# Recognizing a loop-rich surface on a Corynebacterium HNH protein

The target, an HNH domain-containing protein from Corynebacterium, poses a problem of mixed chemistry. Its site consists mostly of loops, where nonpolar side chains lie beside charged arginines and exposed backbone. A binder must cover the greasy parts while compensating any polar groups that it takes out of water.

Target sequence: MGRRKKMPVEVARVVGDRAAGRCEAMVFPVCTGGAEQLHHRKYRSRGGEHTVTNLVFICKACHDWAHAHPKESAEIGLSVHTWQEPGEVPVAYRGRPAVLDDAGGVTYSIMEG

The starting design is a helical minibinder of 85 residues that faces the site with its fourth and fifth helices and the loop between them.

Starting sequence: NLTIEDLINMTVEEFVRFLEENGTKEAERIAEEAKKNGDTEMQRLLEHVIGKIQKFAGEKDLRALYREAAYYFLYVARKIRKKRQ

A model of the two together, with the target as the first chain:
């Protein structure tokens, strides 16, 4: 029952604003560049919620790649395990390891360089 | 003449300046030279990055786009280099 909730309009807006029309994953070599589909990092079937930290707005190619490559997706944080909190797991965010927050913020690794 | 190895060894800010000064045409030349030298994986990466720049160059702040492209290129290039070791 609760797992069939609609995507909150405000969550979709914040994620859309964060993405600014560009794929947030940018998986090489498959990425086509545009933000096309909302991807749940923790899958709905595993308790994933419609939250800003659990969602990335990615191209269809990156979305298909993430589903087809579960090990690699977990390694770069495009998928997260049942016991993980999405806001605590780094994601390779457009080529930079980053942690997402509920306000649409992106905090990058300090080892940039 | 800059090479693809020169690009990989840049900082993000150096790469952004390179793009601001040369656009994507010089990057295309560098990718072609990498192809001629047999470095097809790095050539394909650079071409992929060039394509993203060209796709979005008319739609947003160009410097922000260049910075994003630089971070992406360097991250992936360093992963490729690490796998070769």

All structures here are computed, as is each gain or loss in binding, and none has been checked by experiment. Substitutions are always in the binder, and each mutant is built on and compared with the current lead, the best design up to that point.

## The tyrosines of helix 5 and their neighbours

The first mutant is Lys52Met + Tyr72Asp. Binder Lys52, on helix 4, lies against target Met26 and Cys31. Binder Tyr72, on helix 5, touches target Met26, Arg94 and Gly95 and hydrogen-bonds to the Met26 backbone. The mutant is predicted to bind much more weakly, and no reliable bound structure emerges. A short, charged aspartate probably cannot replace the tyrosine's ring and hydroxyl, although this pair alone does not separate the two substitutions.

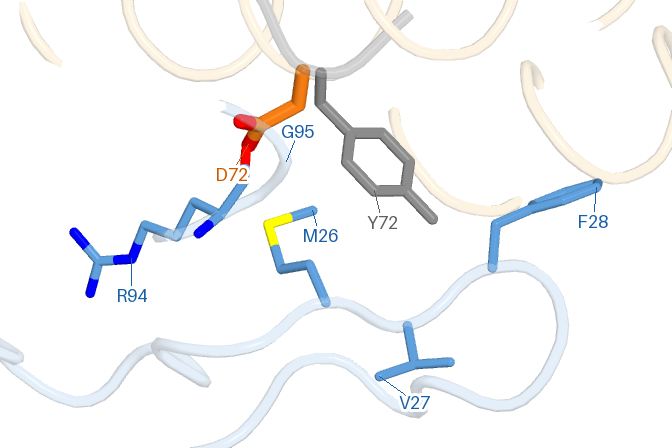
Tyr72Asp is shown with the old side chain in gray, the new one in orange, and target Met26, Val27, Phe28, Arg94 and Gly95 in blue. The close-ups each come from a single predicted structure, whose polar contacts are dashed; only those that persist from model to model count as bonds in the text.

Tyr71Glu + Lys79Asn alters two helix 5 residues: Tyr71, which rests on target Arg96, and Lys79, which has no lasting contact. Predicted binding is weaker, and the binder's placement becomes uncertain. Glutamate might seem a natural partner for arginine, but a ring lying against that side chain may be worth more than an exposed charge pair.

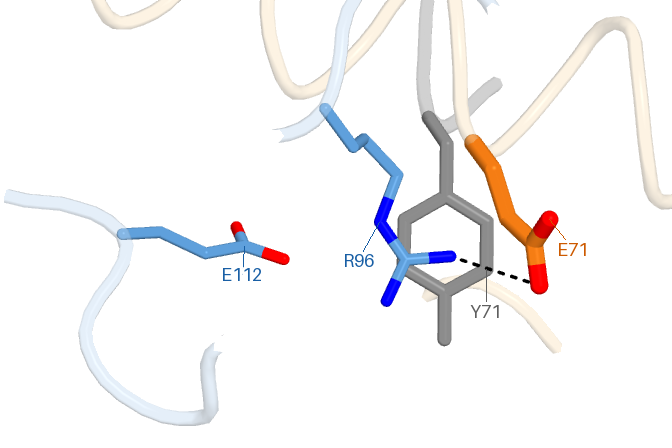
Tyr71Glu is shown with target Arg96 and Glu112.

Lys52Met + Ala77Ser again replaces the lysine beside target Met26 and Cys31, now along with a helix 5 alanine outside the contact surface. This mutant is predicted to bind more tightly and becomes the current lead, with both substitutions carried forward. Binder Met52 touches target Met26, while Ser77 finds no partner. Methionine plausibly covers this nonpolar spot without the cost of burying a lysine's charge. The result also points to Tyr72Asp as the likely liability in the first mutant.

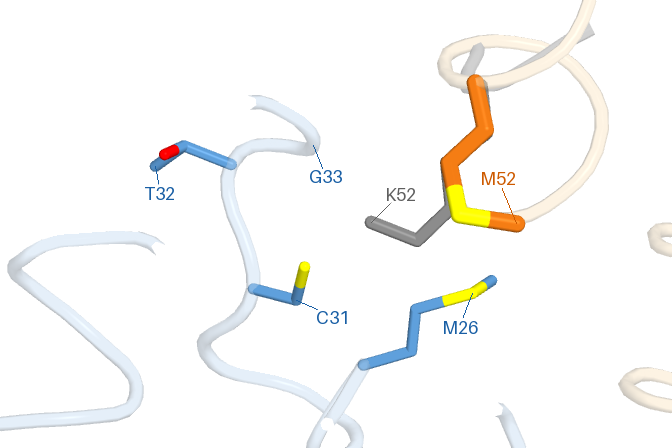
Lys52Met is shown with target Met26, Cys31, Thr32 and Gly33.

## The patch around target Phe28

In Leu45Val + Val76Lys, both binder positions border target Phe28: Leu45 presses against it from helix 4, and Val76 grazes it from helix 5. The prediction is much weaker binding, with no dependable docking geometry. Shortening the leucine may uncover the ring, and the lysine may bring a charge too close to it.

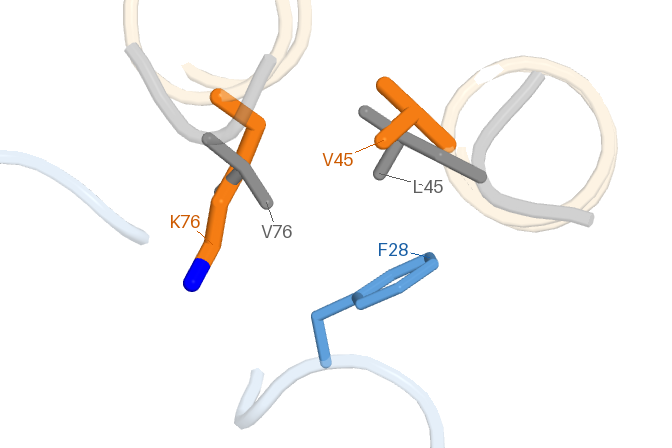
Leu45Val + Val76Lys is shown with target Phe28.

Next comes His48Asn + Arg78Tyr. Binder His48, on helix 4, contacts target Phe28 and Cys31 and hydrogen-bonds to the Cys31 backbone, whereas binder Arg78, on helix 5, only brushes target Glu112. This mutant is expected to bind much more weakly and cannot be placed with confidence. Loss of the ring at position 48 is a plausible cause, though the new tyrosine may contribute.

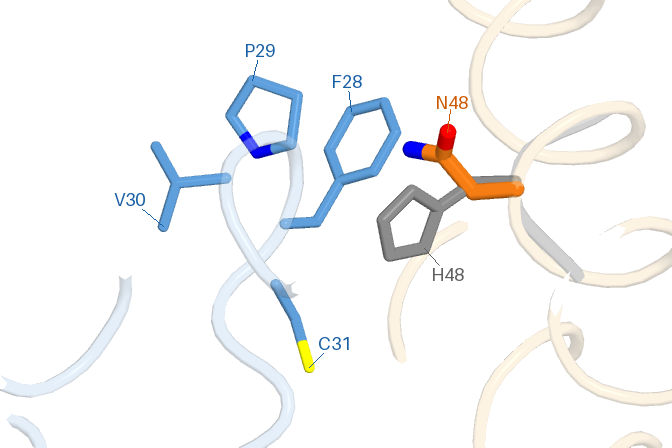
His48Asn, overlaid on the earlier design's pose, is shown with target Phe28, Pro29, Val30 and Cys31.

Thr24Val + His48Phe changes the same histidine, along with a helix 3 threonine that makes no regular contact with the target. Modelled binding is tighter, and the pair passes into the current lead. Binder Phe48 gives up the hydrogen bond but keeps target Phe28 and Cys31 and reaches Pro29. Nearby, binder Met52 gains contact with target Cys31 and Gly33, and binder Lys55 with Gly33. Since the new valine stays out of the interface, the likelier source of the gain is a larger, nonpolar ring that fits the patch better.

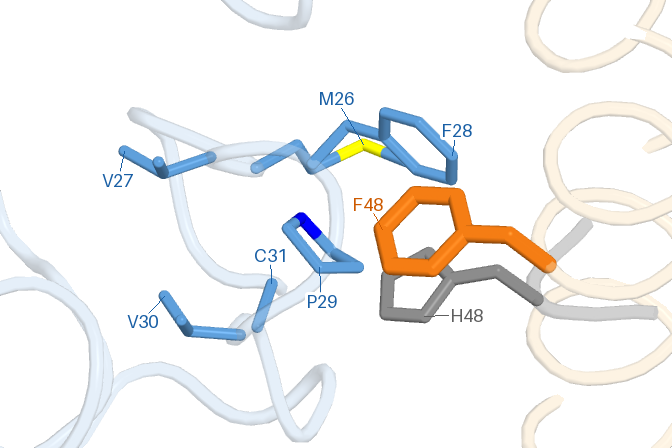
His48Phe is shown with the target loop from Met26 to Cys31.

## Between target Arg22 and Gly33

Lys55Gly + Glu59Leu replaces a helix 4 lysine lying along target Thr32 and Gly33 and a loop glutamate that forms a salt bridge with target Arg22. The mutant is predicted to bind much more weakly. Neither new residue holds a contact, binder Phe48 loses target Pro29, and binder Met52 loses target Cys31 and Gly33. Beyond these losses, glycine may also loosen the helix.

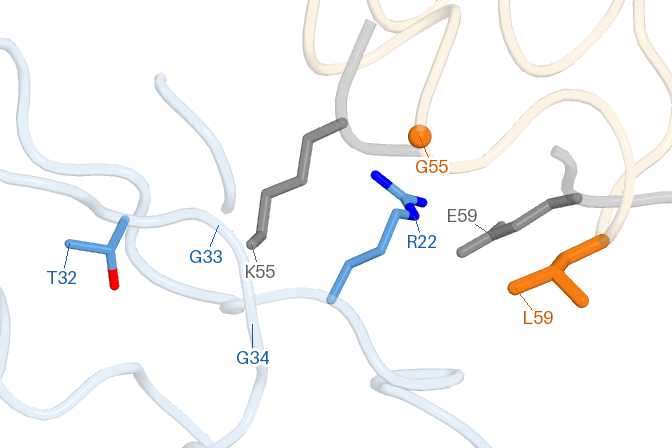
Lys55Gly + Glu59Leu is shown with target Arg22, Thr32, Gly33 and Gly34.

Met52Val is a single substitution of a side chain that now spans target Met26, Cys31, Thr32 and Gly33. Computed binding is weaker. The valine retains only target Met26, and binder Lys55 loses target Gly33. A short, branched side chain apparently lacks the reach for this position.

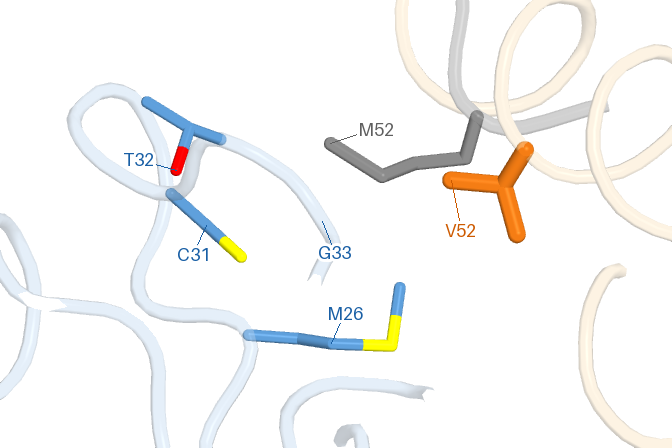
Met52Val is shown with target Met26, Cys31, Thr32 and Gly33.

Met52Arg exchanges the same methionine, with the same contacts, for a longer, charged residue. It is predicted to bind much more tightly and becomes the current lead. Binder Arg52 lies against target Arg22 and Met26 and hydrogen-bonds to the backbone of target Cys23, while binder Phe48 gains contact with Met26.

The new charge sits close to target Arg22 and Arg94, so charge alone would argue against it. The likely explanation is that the backbone bond and close fit outweigh the repulsion, perhaps helped by the binder glutamates that pair with those arginines. The original lysine was also positive, which suggests that the length and shape of arginine are what count.

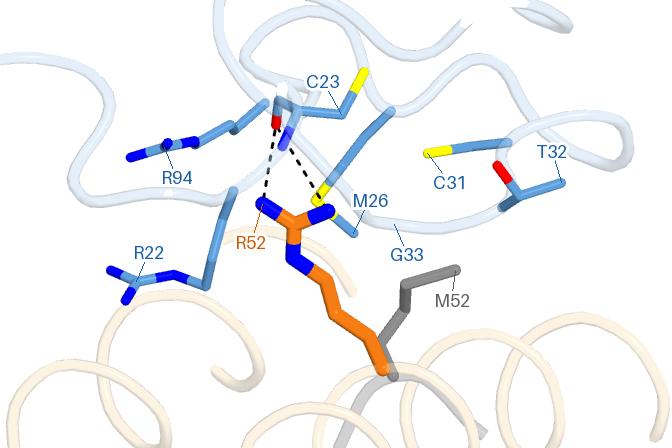
Met52Arg is shown with target residues including Arg22, Cys23, Met26 and Arg94.

Arg52Gly + Leu65Val removes that arginine side chain and shortens a helix 5 leucine that touches target Arg22. Much weaker binding is predicted, and the complex has no well-defined arrangement. Both substitutions take material away from around target Arg22, and glycine is also a poor helix former, so either may be responsible.

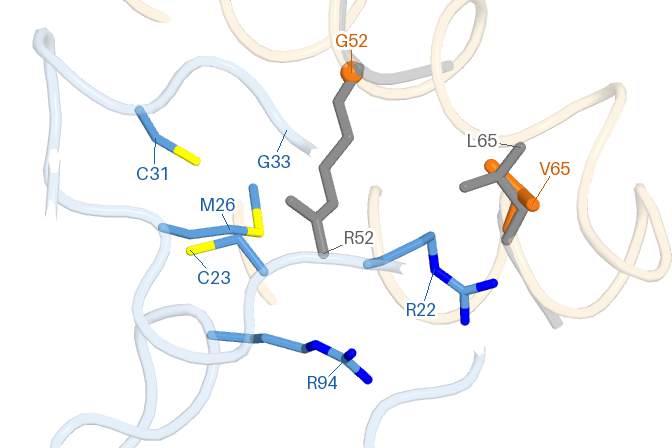
Arg52Gly + Leu65Val, overlaid on the earlier design's pose, is shown with target residues including Arg22, Cys23 and Met26.

Arg52Phe + Glu59Trp puts aromatic rings in place of the arginine bonded to target Cys23 and the glutamate paired with target Arg22. The mutant is expected to bind more weakly. Binder Phe52 still meets target Arg22 and Met26, and binder Trp59 covers target Ala20 and Arg22. Surface contact seems not to repay the lost hydrogen bond and salt bridge.

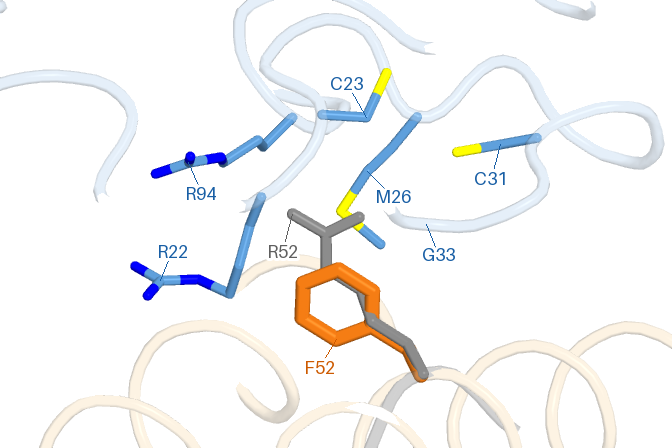
Arg52Phe is shown with target residues including Arg22, Cys23 and Met26.

## Rings and charges across the site

In Phe48Glu + Tyr71Asp, acids replace the ring that covers target Met26, Phe28, Pro29 and Cys31 and the ring that now touches target Arg96 and Met111. Predicted binding is much weaker. Binder Glu48 only skims its patch, and binder Asp71 forms a salt bridge with target Arg96 but loses Met111. Binder Tyr72 also loses its hydrogen bond to target Met26 and its contact with Arg94. New contacts appear, including bonds from binder Arg52 and Lys55 to the target backbone at Gly33 and Thr32, but they apparently cannot make up for the missing aromatic surface.

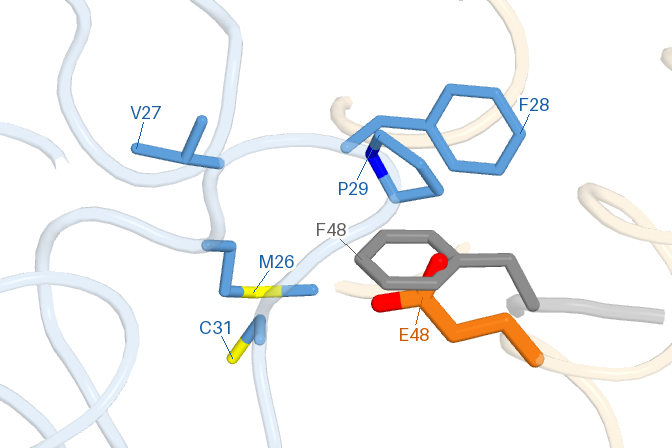
Phe48Glu is shown with target Met26, Val27, Phe28, Pro29 and Cys31.

Glu68Asp + Lys82Tyr involves two helix 5 residues. Binder Glu68 lies against target Arg22 and Arg94 and forms salt bridges with them, while binder Lys82 has no stable partner. The mutant is computed to bind much more weakly. The aspartate keeps the salt bridges but loses the close packing, the new tyrosine remains unengaged, and binder Tyr75 loses target Met111. Glutamate's extra length may therefore matter as well as its charge, although an effect of Lys82Tyr cannot be excluded.

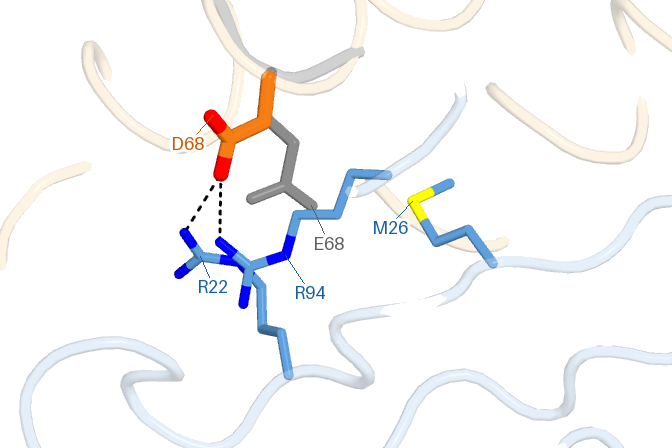
Glu68Asp is shown with target Arg22, Met26 and Arg94.

Lys25Asp + Glu59Leu combines a change at a noncontacting helix 3 lysine with replacement of the loop glutamate that pairs with target Arg22. Modelled binding is weaker. Neither new residue engages the target, so the lost salt bridge is the simplest explanation. The drop is smaller than with Lys55Gly + Glu59Leu, hinting that binder Lys55 has value of its own, though the two mutants come from different leads.

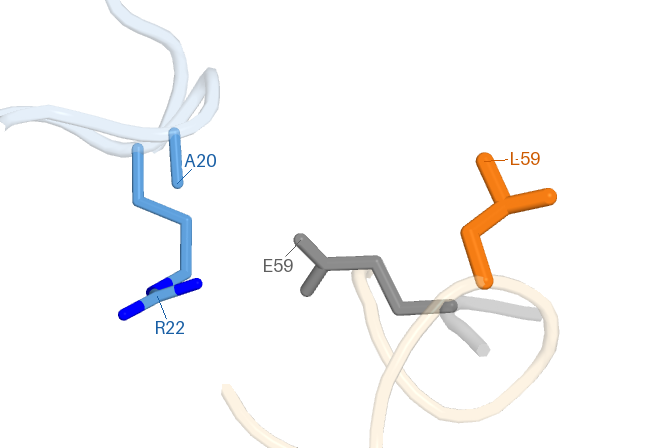
Glu59Leu is shown with target Ala20 and Arg22.

## Beside the backbone of target Cys23

Arg52Gln + Glu59Gln substitutes neutral amides for the binder's partners of target Cys23 and Arg22. This mutant is predicted to bind more weakly. Binder Gln52 makes only glancing contacts, and Gln59 makes none that last. Binder Phe48 loses target Phe28 and Pro29, although binder Glu41 and Val76 now touch Phe28. Glutamine can donate hydrogen bonds, but it is probably too short to stand in for the arginine, and it cannot supply the glutamate's charge.

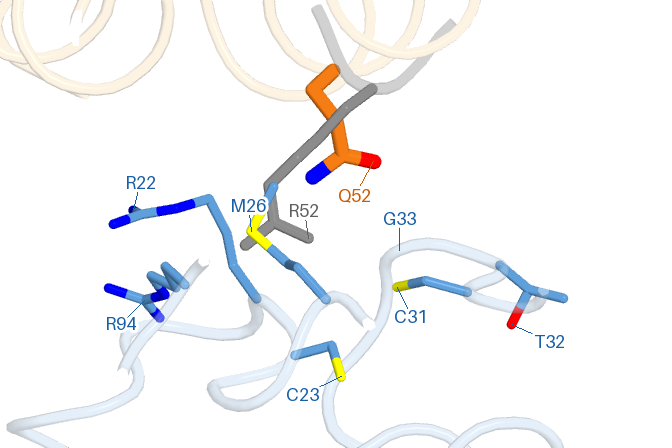
Arg52Gln is shown with target residues including Arg22, Cys23, Met26, Thr32 and Gly33.

Arg52Glu + Tyr71Asp reverses the charge beside target Arg22 and Cys23 and replaces the ring on target Arg96 and Met111. The prediction is much weaker binding. Binder Glu52 touches only target Met26, binder Asp71 again pairs with target Arg96, and binder Phe48 slips off target Phe28 and Pro29. Every mutant with an acid at position 71 has fared worse, though always with a second substitution. Opposite charge seems a poor substitute for fit.

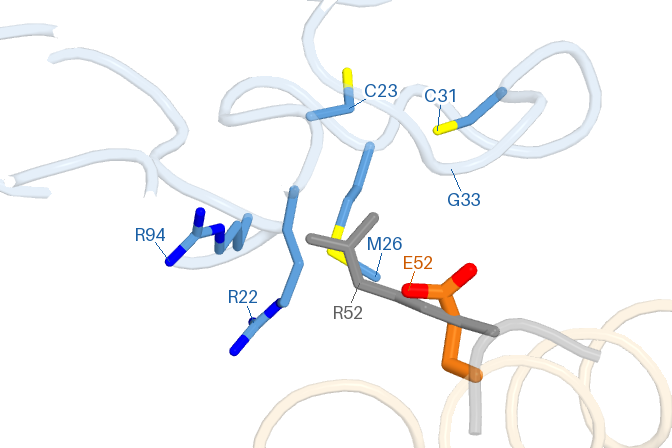
Arg52Glu is shown with target residues including Arg22, Cys23, Met26 and Arg94.

Arg52Met + Glu59Gln restores methionine in place of the arginine bonded to target Cys23 and neutralizes the loop partner of target Arg22. Binding is expected to be weaker. The methionine again spans target Met26, Cys31, Thr32 and Gly33, but the glutamine has no lasting contact. Binder Phe48 loses target Met26, and binder Glu68 loses its packing against target Arg94. The missing backbone bond and loop salt bridge probably both contribute.

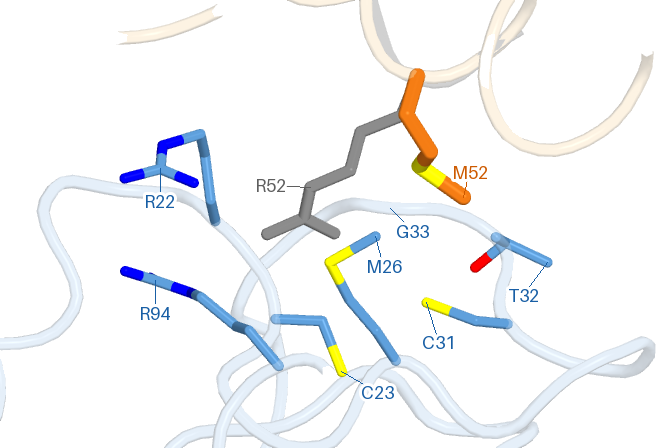
Arg52Met is shown with target residues including Arg22, Cys23, Met26 and Cys31.

## The interface as a whole

The best design overall is the lead produced by Met52Arg. It differs from the start by Thr24Val + His48Phe + Lys52Arg + Ala77Ser and is predicted to bind much more tightly, through a confidently modelled interface.

Final sequence: NLTIEDLINMTVEEFVRFLEENGVKEAERIAEEAKKNGDTEMQRLLEFVIGRIQKFAGEKDLRALYREAAYYFLYVSRKIRKKRQ

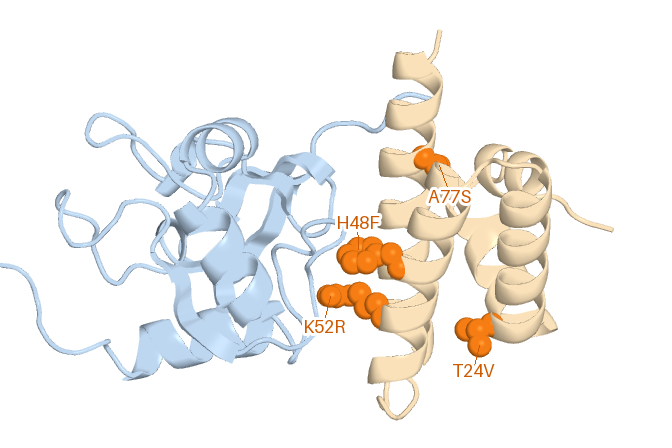
The final complex is shown with the target in pale blue, the binder in pale orange, and the side chains that differ from the start as orange spheres.

On binder helix 4, the predictions most clearly favor arginine at position 52, where it reaches the backbone of target Cys23. This is the only gain isolated by a single substitution, so the other preferences are less certain. They include a nonpolar ring at 48 and leucine at 45 for the patch around target Phe28, and a long side chain at 55 along target Thr32 and Gly33.

Around target Arg22, the predictions favor glutamate at binder position 59, leucine at 65, and glutamate at 68, which also reaches target Arg94. They favor tyrosine at 71 against target Arg96 and Met111, and at 72 for the bond to the target Met26 backbone. Binder Phe56 and Tyr75 add aromatic contacts but remain untested, while Val24 and Ser77 may simply be passengers.

The changes to avoid, by these predictions, are acids in place of interface rings, shorter side chains or glycine at contact positions, and probably new charges beside target Phe28. Despite its arginines, this site appears to reward an acid only where it also fits, and otherwise to favor aromatic cover and side chains long enough to reach its backbone.